Designing an antibody Fv against a Rhizobiaceae DUF4288 protein

A lone tryptophan, set in a helix, marks the site that this antibody Fv addresses on a DUF4288 domain-containing protein from Rhizobiaceae. Around it, helices, strands and loops offer a mixture of nonpolar and charged side chains.

Target sequence: MQTAPTLTLYTYTTAANLGEARWNDRDRADQFFEDVESAKRDLLEVRDEIAEDDETGPTAICLERIETIPMTEAAILALLNDGVGAIVHRYEIIETIDVT

Starting design: VH: QVQLQESGPGLVAPSQSLSITCTVSGFSLTDRVVNWVRQPPGKGLEWLGMIDNNGDTAYNSALKSRLSISKDNSKSQVFLKMNSLHTDDTARYYCARQEFNDLLYWGQGTTLTVSS VL: DIVLTQSPASLSASVGETVTITCRASGNAKIFFAWYQQKQGKSPQLLVYSAADLEDGVPSRFSGSGSGTQYSLKINSLQPEDFGSYYCQHKEGEIFTFGGGTKLEIK

Predicted structure:
Amino acid sequence: MQTAPTLTLYTYTTAANLGEARWNDRDRADQFFEDVESAKRDLLEVRDEIAEDDETGPTAICLERIETIPMTEAAILALLNDGVGAIVHRYEIIETIDVT
Amino acid sequence: QVQLQESGPGLVAPSQSLSITCTVSGFSLTDRVVNWVRQPPGKGLEWLGMIDNNGDTAYNSALKSRLSISKDNSKSQVFLKMNSLHTDDTARYYCARQEFNDLLYWGQGTTLTVSS
Amino acid sequence: DIVLTQSPASLSASVGETVTITCRASGNAKIFFAWYQQKQGKSPQLLVYSAADLEDGVPSRFSGSGSGTQYSLKINSLQPEDFGSYYCQHKEGEIFTFGGGTKLEIK
Repeated sequence: MQTAPTLTLYTYTTAANLGEARWNDRDRADQFFEDVESAKRDLLEVRDEIAEDDETGPTAICLERIETIPMTEAAILALLNDGVGAIVHRYEIIETIDVT
Repeated sequence: QVQLQESGPGLVAPSQSLSITCTVSGFSLTDRVVNWVRQPPGKGLEWLGMIDNNGDTAYNSALKSRLSISKDNSKSQVFLKMNSLHTDDTARYYCARQEFNDLLYWGQGTTLTVSS
Repeated sequence: DIVLTQSPASLSASVGETVTITCRASGNAKIFFAWYQQKQGKSPQLLVYSAADLEDGVPSRFSGSGSGTQYSLKINSLQPEDFGSYYCQHKEGEIFTFGGGTKLEIK
């Protein structure tokens, strides 16, 4: 019987970078947050920096929520060997924030 | 309220081509991968292929030469095309939305009969 | 490519019995393994994901287990609504593969 916890984690990405293929790259260094407020705060700082610098940058940033599989030893090994996509059970874009 | 609904011709003659449309709602095709699966009468499930959010495709290797999957993001539609139909292609055809590692949401399927 | 050999192809059982369906993979399937239930006339529904984890709303009488090349679905204390077909499934990269299926019939 699995008693290991599932986790709800938050992250964000540009709308142009959406897609499950992004999660298959073990070497990608997305930052994850334990609560939506922390993720959104970080997102808004990035948005404000982009808006100041360049009209050719991304036009929207998506706030994302994931729910993991139970974080057993096997899940941890899958995370380490196959990337974050291996441990995602549910995925949702919870907000899209325009940069412009 | 994720929904998928297949529609197709129902009956097609051998050697002709098949086109089935999967109309989706409750999500955007720019965010999700859609897969096609078929089931011949009284038999098991056979994966056919997929189209990802960027429009890249992969196919069942045994059927690859006859299959083409495409989509129209603005119409929320995914298309399955299969050429050179045989009577063995008679089946119920499903589209399903992938949730990372699993096929979580399925349409009701549409029946294709290949008969003279 | 990994091939899945599912057994038995059909199974008769009574309400209240416990049954086990097996699926053998031709190579290491790791946690990328799932079980689906298909009731007659309906679309498949996910039961077990990541080899052993129950999808939300699935009764606890279902359990998945296995690793490497051998996987099992166990149904304790069968109920009338459990009769139908069951499929194992593996994902490798972008490719899904299904087992041949097990038809579970009331005895």

All structures and changes in binding described here come from computer prediction, with nothing measured in the lab. Numbering is sequential along each chain. Binder residues are marked heavy or light, and all others belong to the target. Each variant is made from, and compared with, the working design, meaning the best so far.

1. Q: How does light I31T, in CDR-L1, fare? A: It ranks far worse and is dropped. The isoleucine rests against the target's helical Ala74 and Ala78, a nonpolar patch that probably suits the smaller, more polar threonine poorly. The variant cannot be placed reliably on the target, so its contacts are unknown.

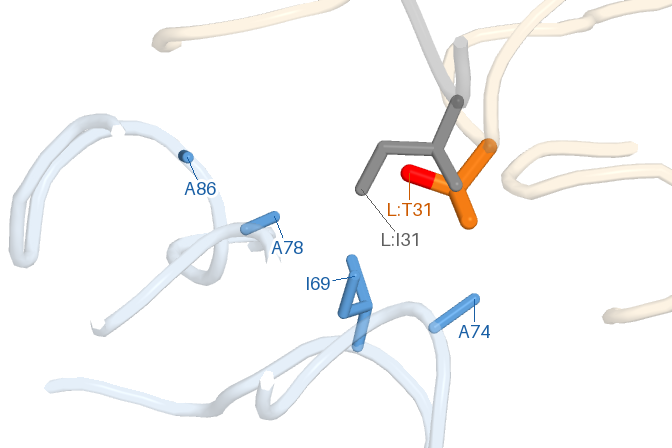
Light I31T, with the old side chain gray, the new one orange, and target Ile69, Ala74, Ala78 and Ala86 blue. Here and below, any dashes link polar atoms that lie close in one sampled model; the text follows the consensus of the predictions, so the two can differ.

2. Q: What follows from light D53F, in CDR-L2? A: The variant ranks better and becomes the working design. Both side chains lie against Pro70 in a target loop, but an aromatic ring is likely a more suitable neighbor for proline's nonpolar ring than a charged carboxylate.

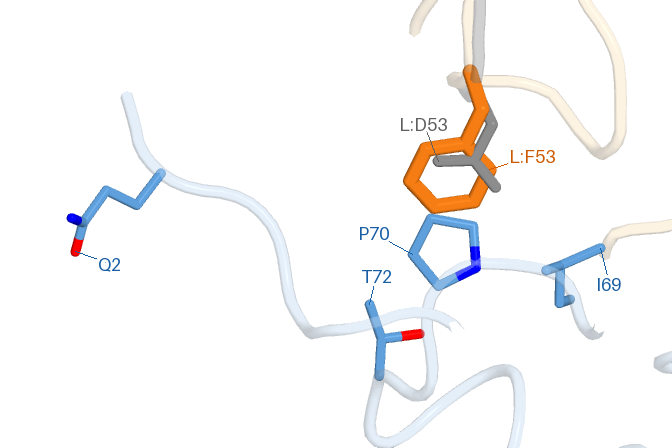
Light D53F with target Ile69, Pro70 and Thr72.

3. Q: What does light E55D do in the same loop? A: The ranking is about level, so glutamate stays. The shorter aspartate keeps the salt bridge to Arg90 but loses the hydrogen bond to His89, which suggests that this bond adds little.

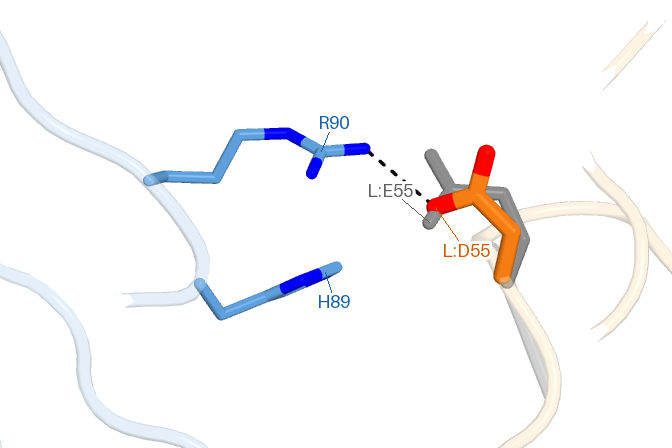
Light E55D with target His89 and Arg90.

4. Q: How does heavy F100H + light Y49T, in CDR-H3 and the framework, compare? A: It ranks worse and is set aside. Like phenylalanine, histidine touches Glu20, Trp23, Gly85 and Val88, and it adds a hydrogen bond to the Gly85 backbone, but it loses Tyr91. Threonine keeps the tyrosine's contact with His89 and gives up Ile69. Reduced nonpolar packing at either position could be responsible.

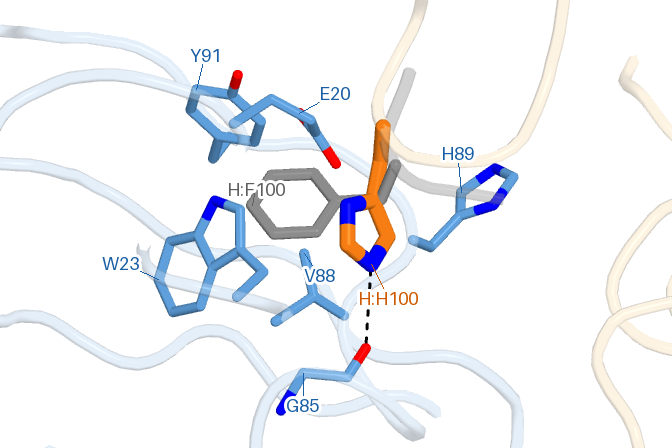
Heavy F100H with target Glu20, Trp23, Gly85, Val88 and Tyr91.

5. Q: Where does heavy N54S, in CDR-H2, rank? A: About the same, and it is not kept. Neither small polar side chain makes lasting contact with the target.

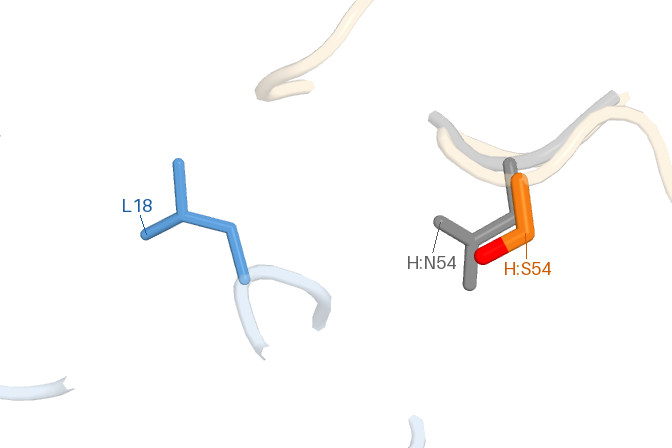
Heavy N54S with target Leu18.

6. Q: What comes of heavy D31Y + heavy F100V, in CDR-H1 and CDR-H3? A: The pair ranks better and is carried forward. Where aspartate touches only Ile93, tyrosine also meets Leu18, Gly19, Glu64, Tyr91 and Glu92. It hydrogen bonds to Glu64 and the Ile93 backbone, and its own backbone bonds to that of Glu20. Valine retains phenylalanine's contacts except the packing against Glu20. The tyrosine's wide reach is a plausible cause, though the two replacements are not tested separately.

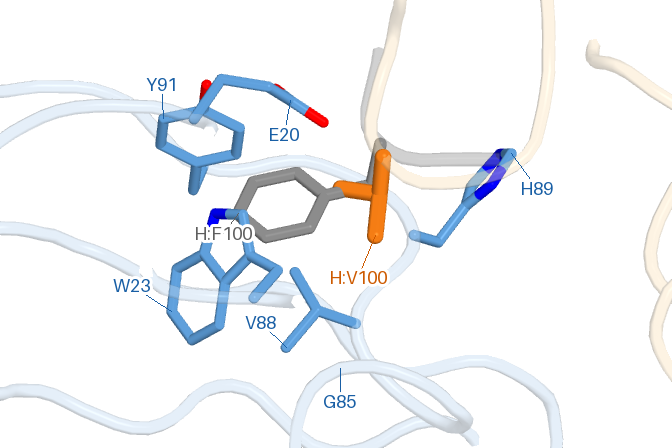
Heavy F100V with target Glu20, Trp23, Gly85, Val88 and Tyr91.

7. Q: How does heavy Y31W + light K30Q, in each chain's first CDR, fare? A: It ranks worse, and neither replacement stays. Tryptophan lacks tyrosine's contacts with Gly19, Glu64 and Glu92. Neutral glutamine forfeits lysine's salt bridge to Asp82 and only grazes Ala74. Either loss might matter.

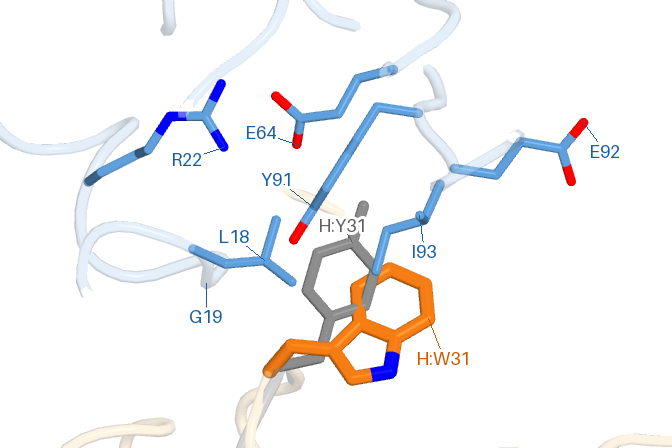
Heavy Y31W with target Leu18, Glu64, Tyr91 and Ile93.

8. Q: What is the effect of heavy L104F, in CDR-H3? A: The ranking hardly moves, and leucine remains. Phenylalanine lies against Arg90, which leucine only brushes, but the fuller contact brings no evident benefit.

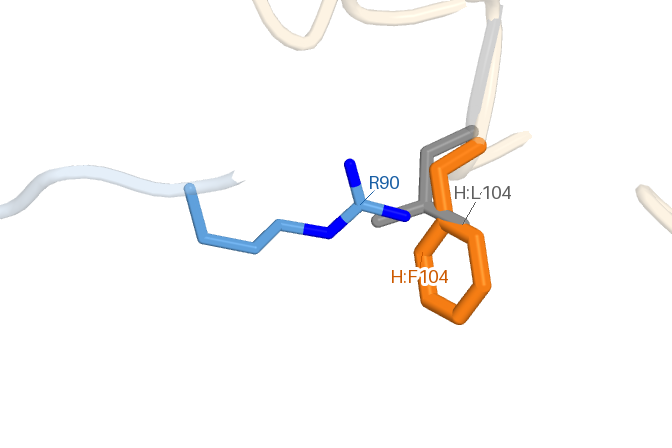
Heavy L104F with target Arg90.

9. Q: What happens with heavy R32K + heavy E99D, in CDR-H1 and CDR-H3? A: This variant ranks worse and is discarded. Lysine keeps a hydrogen bond to Tyr91 and gains a salt bridge to Glu20, but loses arginine's packing against Tyr91 and its bond to that backbone. Aspartate, replacing a loosely engaged glutamate, puts negative charge near Glu20, which may repel it. Heavy Tyr31 also loses Gly19 and Glu64, so preserving charge does not preserve the contacts.

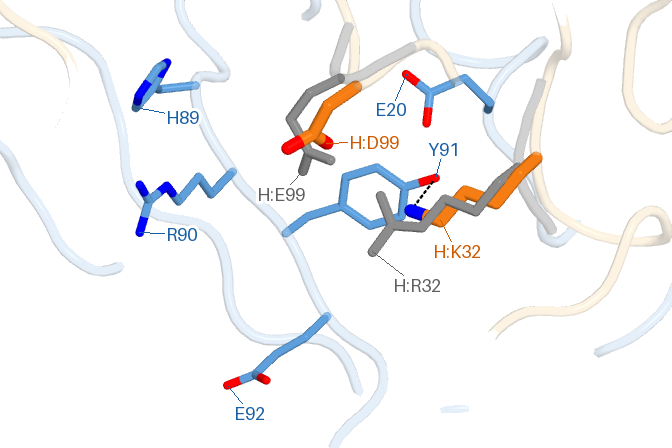
Heavy R32K + heavy E99D with target Glu20, Arg90 and Tyr91.

10. Q: Where does heavy Y31F + light Y49H rank? A: Worse than the working design, which stands. Without the hydroxyl, phenylalanine makes no hydrogen bond to Glu64 or the Ile93 backbone, and it stops touching Glu64 and Glu92. Histidine keeps Ile69 and His89 but loses Pro70. The hydroxyl may matter, although the light replacement could share the cost.

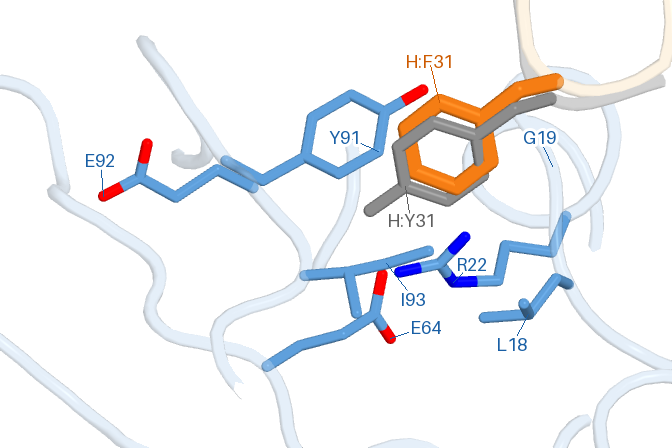
Heavy Y31F with target Leu18, Glu64, Glu92 and Ile93.

11. Q: What does light F32A do in CDR-L1? A: It ranks about level and is not adopted. Alanine gives up the ring's contacts with Asp82 and Ala86. Either these contribute little, or gains elsewhere compensate, such as a salt bridge from heavy Asp102 to Arg90.

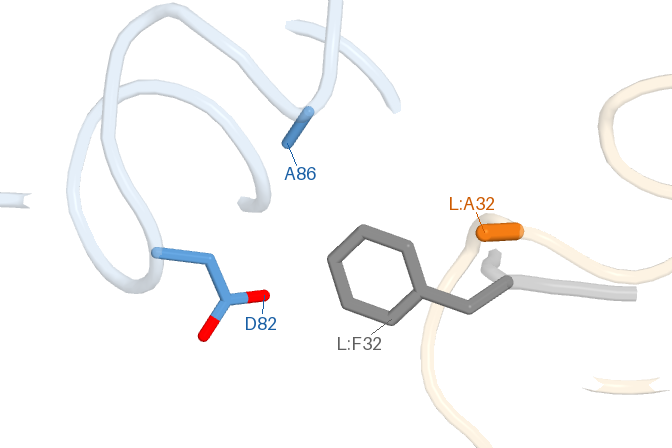
Light F32A with target Asp82 and Ala86.

12. Q: How does heavy E99L compare? A: It ranks worse, so glutamate stays. Leucine settles against His89 and Arg90, which glutamate only skims, and heavy Arg32 gains salt bridges to Glu20 and Glu92. However, heavy Tyr31 loses Gly19 and Glu64, as in variant 9. The glutamate may therefore act indirectly, helping to hold CDR-H1 in place.

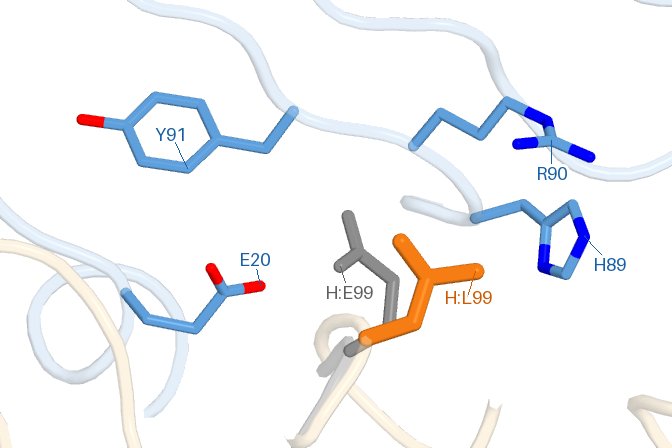
Heavy E99L with target Glu20, His89, Arg90 and Tyr91.

13. Q: What comes of heavy Y31W + light S50H, the latter in CDR-L2? A: The pair ranks far worse and is dropped. Tryptophan again misses Gly19 and Glu64. Histidine keeps serine's contact with Ile69 and adds a hydrogen bond to the Ala86 backbone. Meanwhile, heavy Asn53 loses its bonds to the backbones of Glu20 and Ala21, perhaps because two bulkier residues shift the fit.

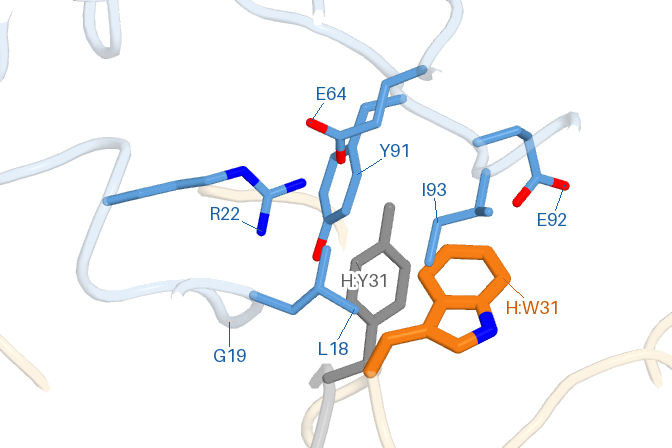
Heavy Y31W with target Gly19, Glu64, Tyr91 and Glu92.

14. Q: How does heavy Y31W fare alone? A: It ranks worse, and tyrosine is retained. Tryptophan still touches Leu18, Tyr91, Glu92 and Ile93, but loses Gly19, Glu64 and the bond to the Ile93 backbone. Tyrosine's shape and hydroxyl appear to suit this spot more than a larger ring does. The steeper fall in variant 13 suggests that light S50H adds harm there.

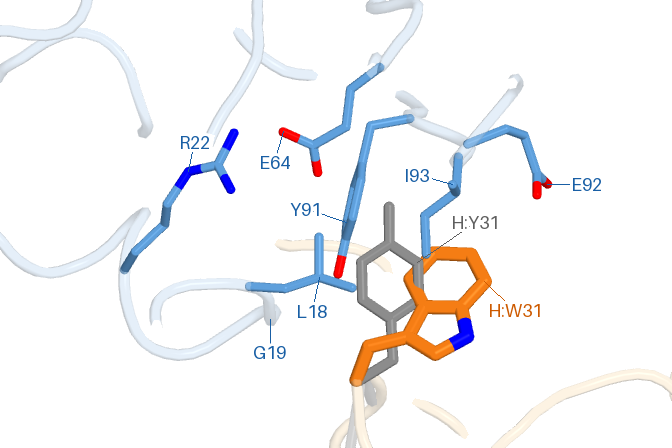
Heavy Y31W with target Leu18, Gly19, Glu64 and Ile93.

15. Q: What follows from heavy Y31S + light F53Y? A: The result ranks worse, and both are left behind. Serine keeps only Leu18 among the tyrosine's partners. On the light chain, the new tyrosine holds Pro70, adds Ile69 and trades packing against Thr72 for a hydrogen bond. The missing heavy-chain ring seems the likelier cause, but it is not isolated.

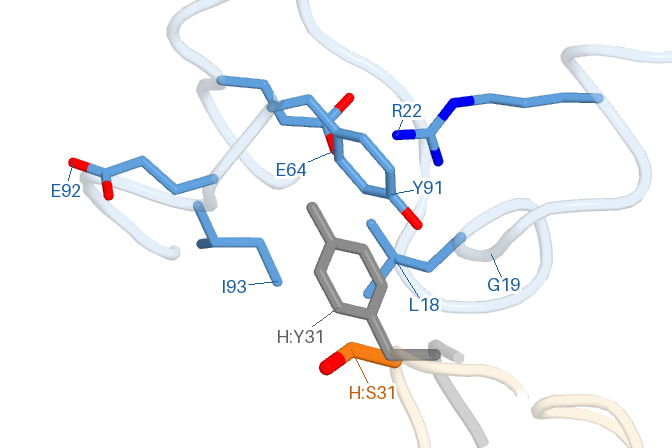
Heavy Y31S with target Leu18, Glu64, Tyr91 and Ile93.

16. Q: Where does light E55D + light G93R, the latter in CDR-L3, rank? A: Roughly level, leaving the working design unchanged. Aspartate once more keeps Arg90 and loses His89. Arginine, for all its length, makes only the glancing contact with Asn24 that glycine does.

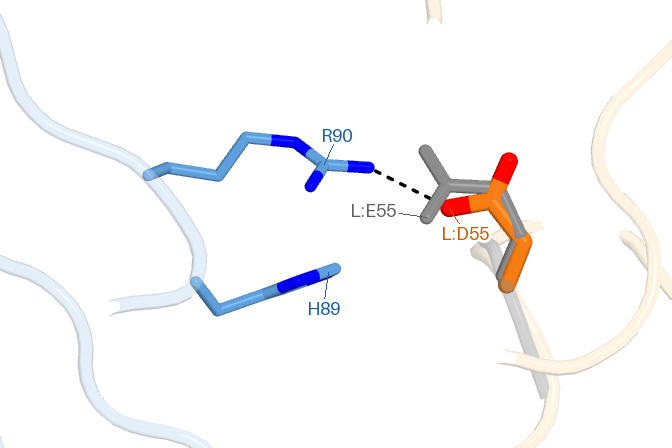
Light E55D with target His89 and Arg90.

17. Q: What is the effect of heavy V100F + light Y49W? A: The variant ranks worse and is not kept. The restored phenylalanine regains packing against Glu20, and tryptophan adds a hydrogen bond to His89 to the tyrosine's contacts. Yet heavy Tyr31 loses Glu64 and its packing against Tyr91, so the added bulk may disturb more than it supplies.

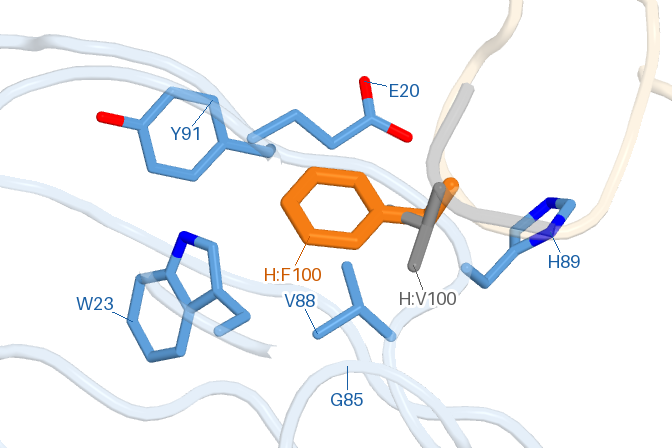
Heavy V100F with target Glu20, Trp23, Gly85, Val88 and Tyr91.

18. Q: How does heavy V33T + heavy D102E, in CDR-H1 and CDR-H3, compare? A: It ranks better and becomes the working design. Threonine touches Glu20 as valine does, and its polarity may suit that charged neighbor. Glutamate just reaches His89 and Arg90, whereas aspartate has no stable contact, and heavy Leu104 now rests against Arg90. These small differences do not clearly explain the gain or single out either replacement.

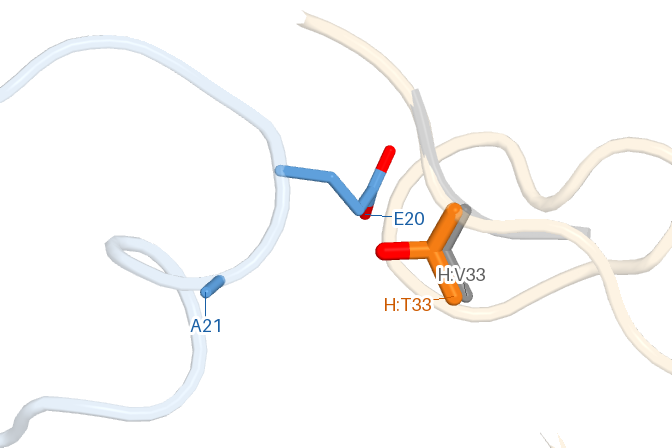
Heavy V33T with target Glu20 and Ala21.

The best design overall is variant 18, which carries heavy D31Y + V33T + F100V + D102E and light D53F. It ranks far better than the start, and its interface is predicted with confidence.

Final design: VH: QVQLQESGPGLVAPSQSLSITCTVSGFSLTYRTVNWVRQPPGKGLEWLGMIDNNGDTAYNSALKSRLSISKDNSKSQVFLKMNSLHTDDTARYYCARQEVNELLYWGQGTTLTVSS VL: DIVLTQSPASLSASVGETVTITCRASGNAKIFFAWYQQKQGKSPQLLVYSAAFLEDGVPSRFSGSGSGTQYSLKINSLQPEDFGSYYCQHKEGEIFTFGGGTKLEIK

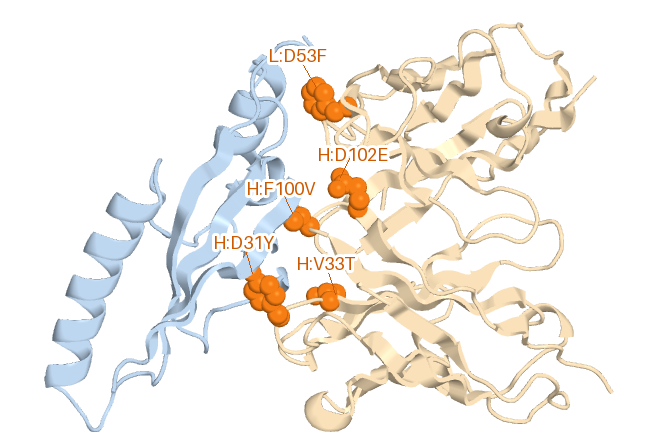
The final complex, with the target pale blue, the binder pale orange and the side chains that differ from the start as orange spheres.

What does this target want from a binder? On the heavy chain, the predictions favor tyrosine at 31, spanning Leu18, Gly19 and the strand from Tyr91 to Ile93 while hydrogen bonding to Glu64. They favor keeping heavy Arg32 against Tyr91, heavy Glu99 as a likely support, and a nonpolar residue such as valine at heavy 100 against Trp23 and Val88. Heavy Asn53 supplies hydrogen bonds to the target's backbone, and heavy Thr33 and heavy Glu102 are favored as a pair.

On the light chain, the predictions favor isoleucine at 31 by Ala78 and phenylalanine at 53 on Pro70. Either acidic residue serves at light 55, opposite Arg90. Light Lys30, light Tyr49 and light Ser50 seem worth keeping, though they are changed only in paired variants.

For predicted binding, the replacements to avoid are threonine at light 31, tryptophan at heavy 31, leucine at heavy 99 and probably histidine at light 50. More generally, new contacts elsewhere are not expected to pay if they pull heavy Tyr31 away from Glu64.